Substitutions in a minibinder against an (S)-ureidoglycine aminohydrolase cupin domain protein

The target was an (S)-ureidoglycine aminohydrolase cupin domain-containing protein from Actinomycetota.

Target sequence: MTGWKALAPGVPVDLSALPLDQDHEAVPDGQLGSPGTTTAARPLGSAAGLDEAGVWEMSVGVMTDTEADELFLVVAGEGTVEFLDPDLPAAELRPGTLMRLAQGMQTRWTVRRPLRKLYLA

Starting binder sequence: DEDLTEEQLERRVRMIRFAILNNGGPPYKFAIMIRRVKNPRYRAELQALFARVALERQARLAARNARAQ

This is the structural model for those sequences.
Amino acid sequence: MTGWKALAPGVPVDLSALPLDQDHEAVPDGQLGSPGTTTAARPLGSAAGLDEAGVWEMSVGVMTDTEADELFLVVAGEGTVEFLDPDLPAAELRPGTLMRLAQGMQTRWTVRRPLRKLYLA
Amino acid sequence: DEDLTEEQLERRVRMIRFAILNNGGPPYKFAIMIRRVKNPRYRAELQALFARVALERQARLAARNARAQ
């Protein structure tokens, strides 16, 4: 499933209004997802020196992940991210949380309210 | 990536391959990782692996959904 191809200069994108319900897929078995856990991602394009910008969403649930280099901003939802490797303190996630993830980090995401983030890479 | 030694590049490629095979993850994260591998042979190998794993995942999900119906 692909989303928008590029961000056009001067044209706004309302991240909260993007419908992602049809983009959600079950978490692969290797991510150790709790029952019913799904994620969605929609690329918005590359622009302004970025390789990619897009939106990601995770249902209520738990899963593990292997991260890429990215900067993300939470725009909706509530949860925590734990760092399994490297060993770093867990962080609370809420609208306004800005965080950088480095390629290769092993994480565990626990989402209590469906969590949507803008990602920039 | 342009500053990596051959050994550092090989280690990065091995890590990406392992992650694709074991975690699966959202496609955007693997696309980012693979795009940043500048060596064209390694990038092509990772893209092919990623495409194969994605097809296998889609097939498993389709079979699971059909049984749930």

Every structure and binding outcome described here was predicted by computation rather than measured.

(1) The first mutant, A31R/A54D, replaced alanines in binder helices 2 and 3, neither of which had a stable contact with the target. The predicted effect was positive, and this became the working design. R31 formed a salt bridge with target E52, D54 made no lasting contact, and binder M15, N23 and P26 gained packing. The two substitutions came together, so neither could be credited alone.

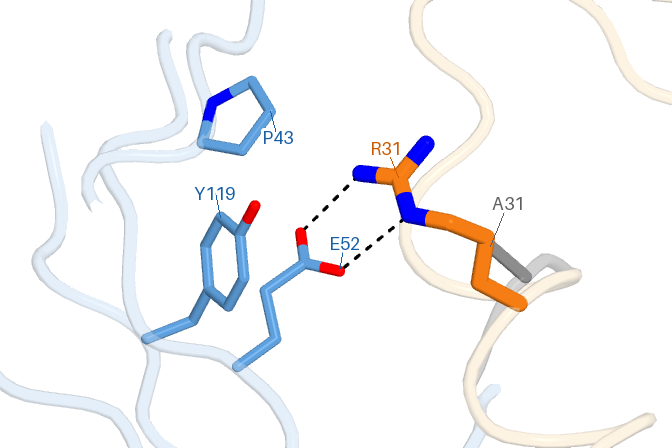
A31R with target P43, E52 and Y119, showing the old side chain in gray, the new one in orange and target residues in blue. Only one of the repeated predictions is pictured each time, with dashes for its possible hydrogen bonds; the text follows the consensus of the predictions, so the two can differ.

(2) R31H exchanged the arginine paired with target E52 for a shorter, mostly uncharged histidine. Predicted binding was essentially unchanged, and R31 was retained. H31 had no persistent contact, and binder M15 lost its packing on target T66. The salt bridge therefore appeared dispensable, at least with histidine in its place.

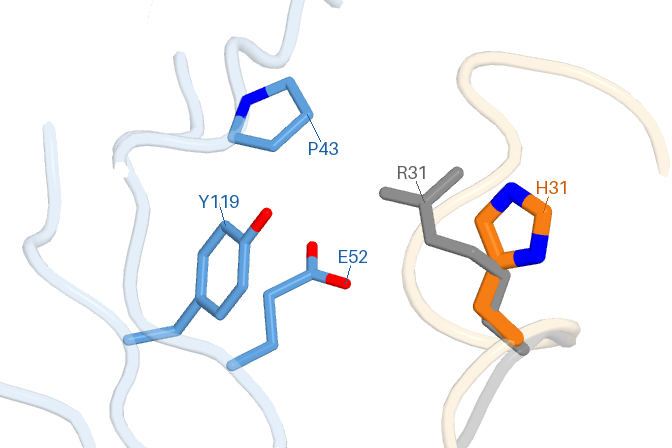
R31H beside target P43, E52 and Y119.

(3) N22I/P26I altered a helix 1 asparagine that grazed target P28, G30 and Q31, and a loop proline that rested on target T39, A40 and A41. The mutant was expected to be a weaker binder and was dropped. I22 only brushed target G30, while I26 left the proline's site for marginal contact with target M63 and D65. Lost packing or loop rigidity may have mattered, although N22I could also have contributed.

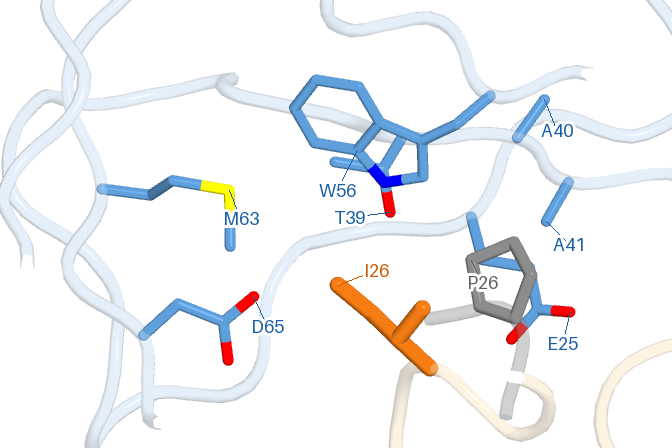
P26I with target E25, T39, A40, A41, W56, M63 and D65.

(4) G25E added an acidic side chain to a loop glycine in faint contact with target E25, P28 and T39. Its predicted effect was negative, so glycine stayed. The new glutamate packed against target E25 and P28, with a backbone hydrogen bond to target Q31. Repulsion between the binder and target glutamates probably outweighed the added packing.

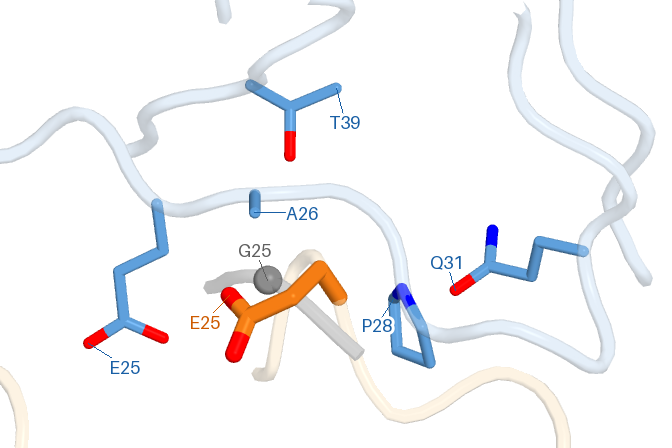
Binder G25E among target E25, A26, P28, Q31 and T39.

(5) P26Y/Y28L replaced both the proline lying on target T39, A40 and A41 and a helix 2 tyrosine that packed against target A41, W56, E70 and Y119 and hydrogen-bonded to E70 and K117. A much weaker binder was expected, and the pair was rejected. The mutant could not be placed reliably on the target, leaving its contacts unknown. Changing two nearby anchors plausibly disrupted the center of the interface.

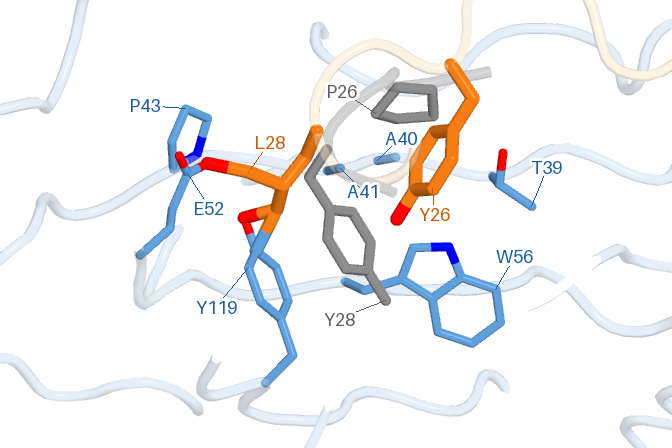
P26Y/Y28L with target T39, A40, A41, P43, E52, W56 and Y119.

(6) Y28K changed only the tyrosine, removing the ring beside target W56 and Y119 and the hydroxyl suited to E70 and K117. The predicted effect was strongly negative, and Y28 was kept. K28 formed a salt bridge with target E70 and still touched A41 and Y119, but it lost W56 and brought a positive charge near K117. This site apparently favored an aromatic group able both to donate and to accept hydrogen bonds.

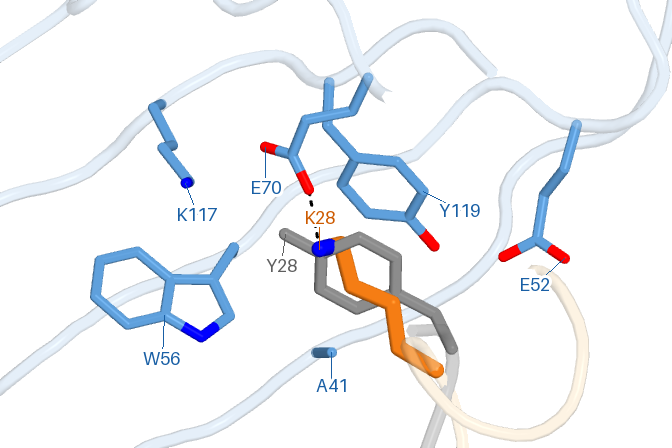
Y28K among target A41, E52, W56, E70, K117 and Y119.

(7) I32K introduced a charge in helix 2 where isoleucine lay against target A68 and A121. The mutant was expected to bind more weakly and was set aside. K32 kept both contacts and paired with target D51, but binder P26 lost its packing on target T39 and A40, as did binder Y28 on target A41. The new salt bridge probably did not repay the poorer nonpolar fit.

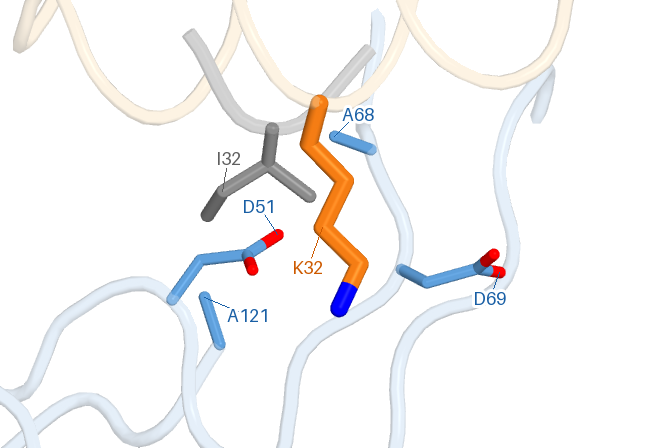
I32K with target D51, A68, D69 and A121.

(8) L55A shortened a helix 3 leucine that had no regular partner on the target. The predicted effect was neutral, leaving the working design as it was. A55 likewise made no stable contact, while binder R35 gained a salt bridge with target E52 and binder M15 lost target T66. Position 55 seemed to contribute little to the interface.

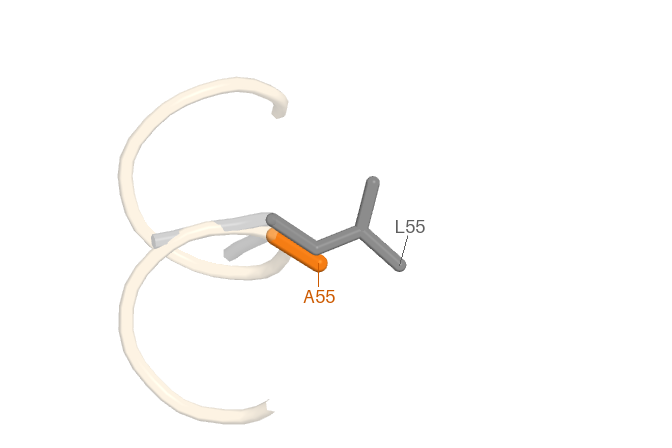
L55A, with no target residue near enough to draw.

(9) A19L enlarged a helix 1 alanine that sat against target T66. This mutant was expected to be a stronger binder and became the working design. L19 still packed on T66, presumably covering it more fully. Nearby contacts also shifted: binder P26 gained target W56, binder N23 traded target Q31 for P28, and binder M15 lost target T66 and G104.

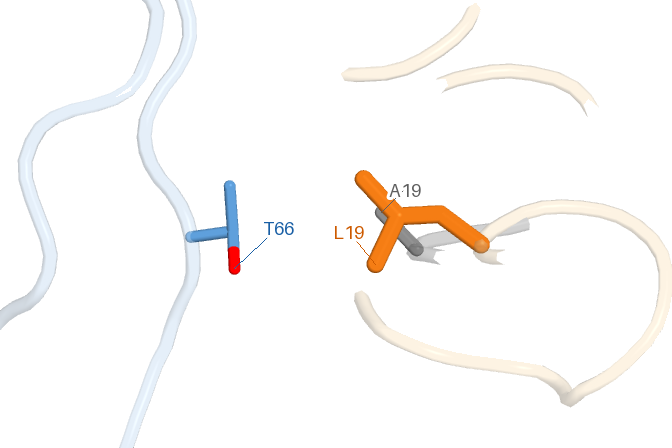
A19L next to target T66.

(10) R12E/R64M removed a helix 1 arginine that skimmed target Q103 and a helix 3 arginine that hydrogen-bonded to the backbone of target Q22 and H24. Together they had a negative predicted effect, and neither was adopted. E12 gained a hydrogen bond to target Q103, whereas M64 held no contact. The lost backbone bonds were a plausible cause, but the charge reversal was not tested separately.

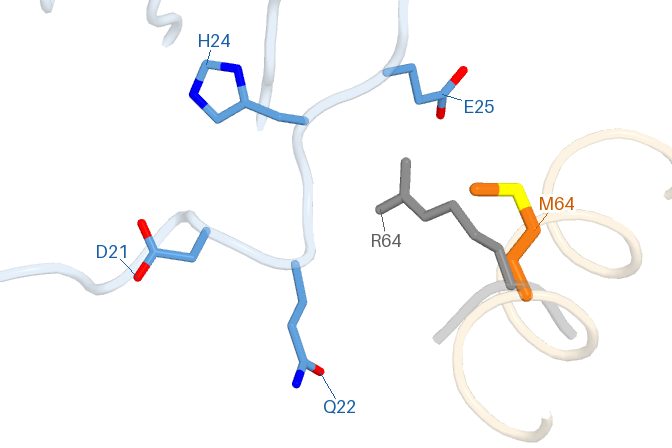
R64M with target D21, Q22, H24 and E25.

(11) D54P/R64L changed two helix 3 residues, an aspartate without stable target contact and the arginine bonded to target Q22 and H24. The result was expected to be a weaker binder and was discarded. Neither new residue engaged the target, and binder P26, Y28 and R57 lost packing, although N23 and R36 gained polar contacts. Proline may have distorted the helix, in addition to any cost of removing the arginine.

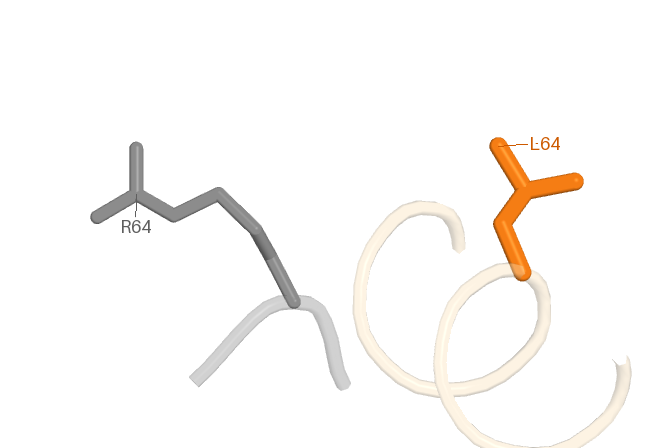
R64L with the old binder overlaid on the new pose and no target residue close enough to show.

(12) L61V placed a smaller, β-branched residue in helix 3 where leucine packed on target E25. The predicted effect was negative, so L61 remained. V61 still reached E25, but binder N65 lost its hydrogen bond to the backbone of target Q22. Valine's lower preference for helices may have unsettled this end of the binder.

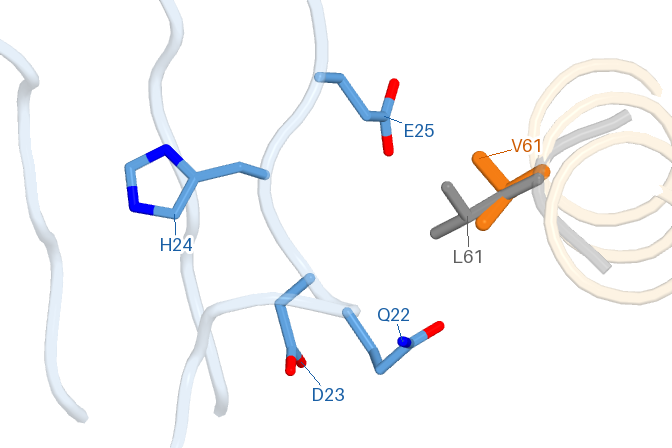
L61V beside target Q22, D23, H24 and E25.

(13) R35M removed the charge of a helix 2 residue that lay against target D51 and formed a salt bridge with E52. No clear change in binding was predicted, and the substitution was not carried forward. M35 only grazed D51, while binder R36 gained a salt bridge to that aspartate, which may have offset the loss.

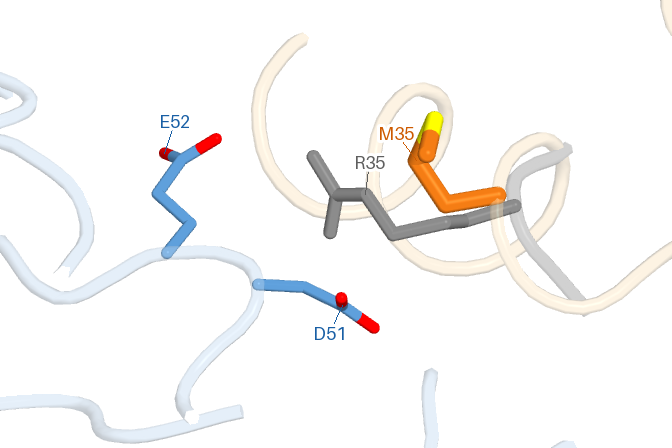
R35M with target D51 and E52.

(14) G24Q gave a side chain to a loop glycine that had only slight contact with target Q31 and D65. The predicted effect was positive, and the substitution joined the working design. Q24 packed against target G30, and binder I32 gained contact with target D69. Glutamine was probably long enough to reach a surface that glycine had left uncovered.

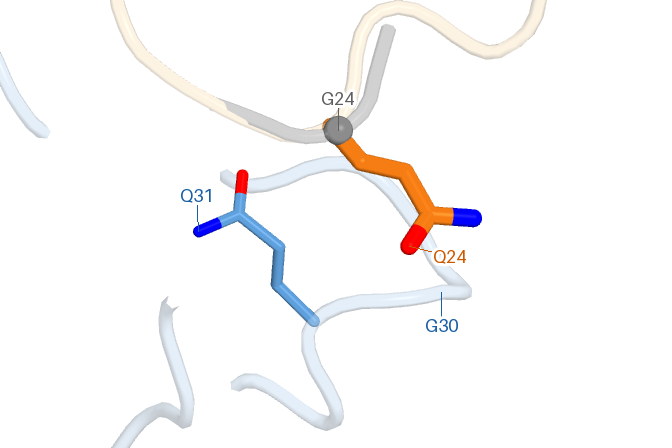
G24Q beside target G30 and Q31.

(15) A51E put an acid at a helix 3 position with no lasting target contact. The mutant was expected to bind about as well as the working design, which kept A51. E51 also found no partner and other contacts were unaltered, consistent with a position outside the interface.

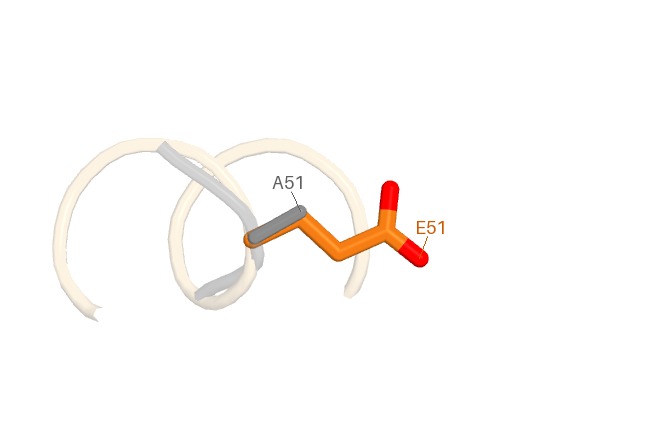
A51E, with no target residue within drawing range.

(16) L55A was tested again, now alongside L19 and Q24, with the original leucine still lacking a stable target contact. Its predicted effect was again neutral, and L55 was retained. A55 did not engage the target. Binder I32 lost its contact with target D69, suggesting that this contact mattered little.

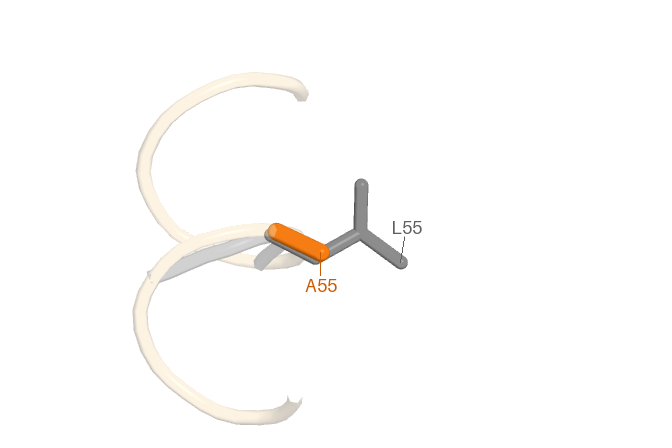
L55A in the updated binder, with no target residue near enough to draw.

(17) Q24V replaced the loop glutamine resting on target G30 with valine. A weaker binder was expected, so Q24 stayed. V24 made only glancing contact with target G30 and Q31. Like glycine, it seemed to lack the reach needed to pack there.

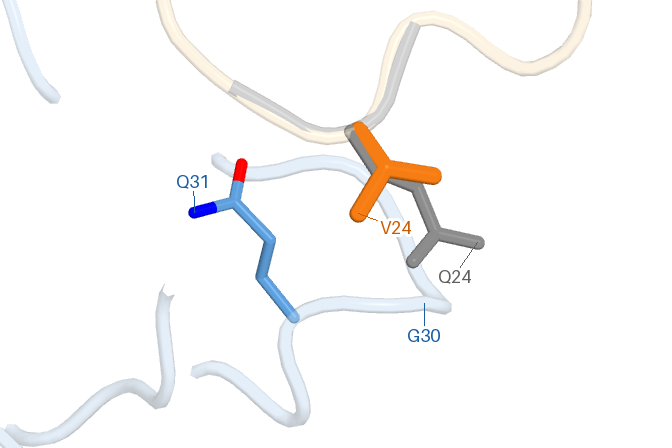
Q24V beside target G30 and Q31.

(18) R31N put a short amide in place of the helix 2 arginine paired with target E52. The predicted effect was negative, and arginine was kept. N31 scarcely reached E52, and binder I32 lost target D69. Because histidine had given up the same salt bridge without penalty, the contacts did not fully explain this result.

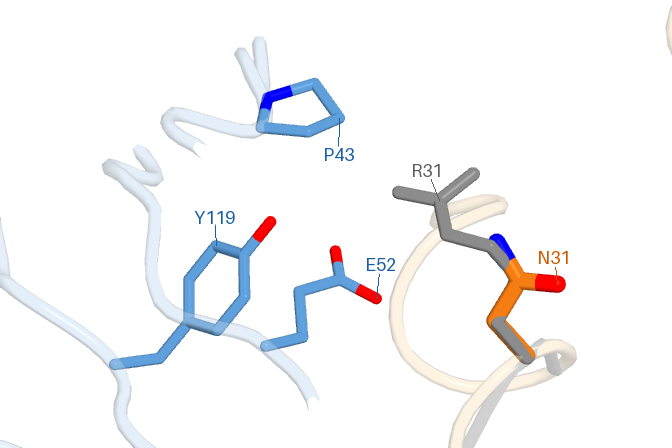
R31N with target P43, E52 and Y119.

(19) R64L, this time alone, removed the arginine bonded to the backbone of target Q22 and H24. The mutant was expected to be a weaker binder and was not adopted. L64 made no stable contact, and binder N23 and N65 lost packing on target P28 and Q22, respectively. All three mutants lacking R64 fared worse, suggesting that its hydrogen bonds helped hold helix 3 against the target.

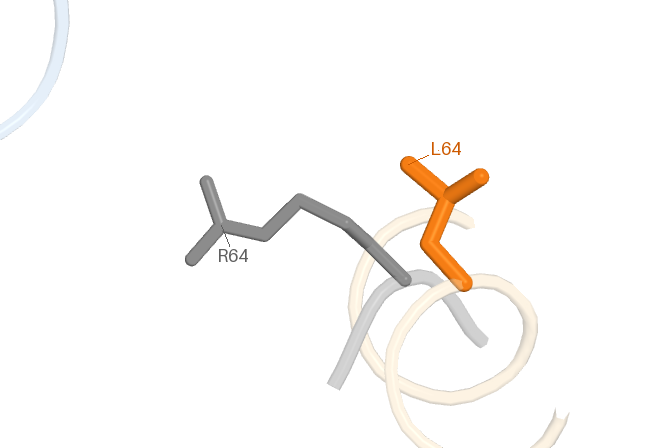
R64L with the old binder superimposed on the new pose and no target residue close enough to show.

The best design carried A19L/G24Q/A31R/A54D. Its interface was modelled with confidence, and it was expected to be a much stronger binder than the starting sequence.

Final binder sequence: DEDLTEEQLERRVRMIRFLILNNQGPPYKFRIMIRRVKNPRYRAELQALFARVDLERQARLAARNARAQ

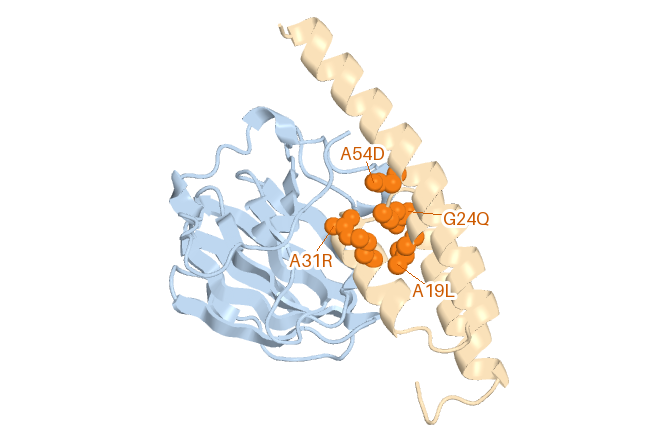
The final complex, with the target in pale blue, the binder in pale orange and the substituted side chains as orange spheres.

Overall, the predictions favored an interface centered on binder Y28, packed against target W56 and Y119 and hydrogen-bonded to E70 and K117. Around it they favored nonpolar binder residues: P26 on target W56, I32 on target A68 and A121, and leucine rather than alanine at position 19 on target T66. The binder loop did best with glutamine at 24 and glycine at 25, and helix 3 with leucine at 61 and arginine at 64 to bond to the target backbone.

Binder K29, R31, R35, R36 and R57 met acidic target residues, although R31H and R35M were tolerated and the other three were never varied. Binder positions 51 and 55 accepted the substitutions tried. The predictions disfavored lysine at 28 or 32 despite new salt bridges, an acid at 25 beside target E25, valine at 24 or 61, asparagine at 31, and a nonpolar residue at 64.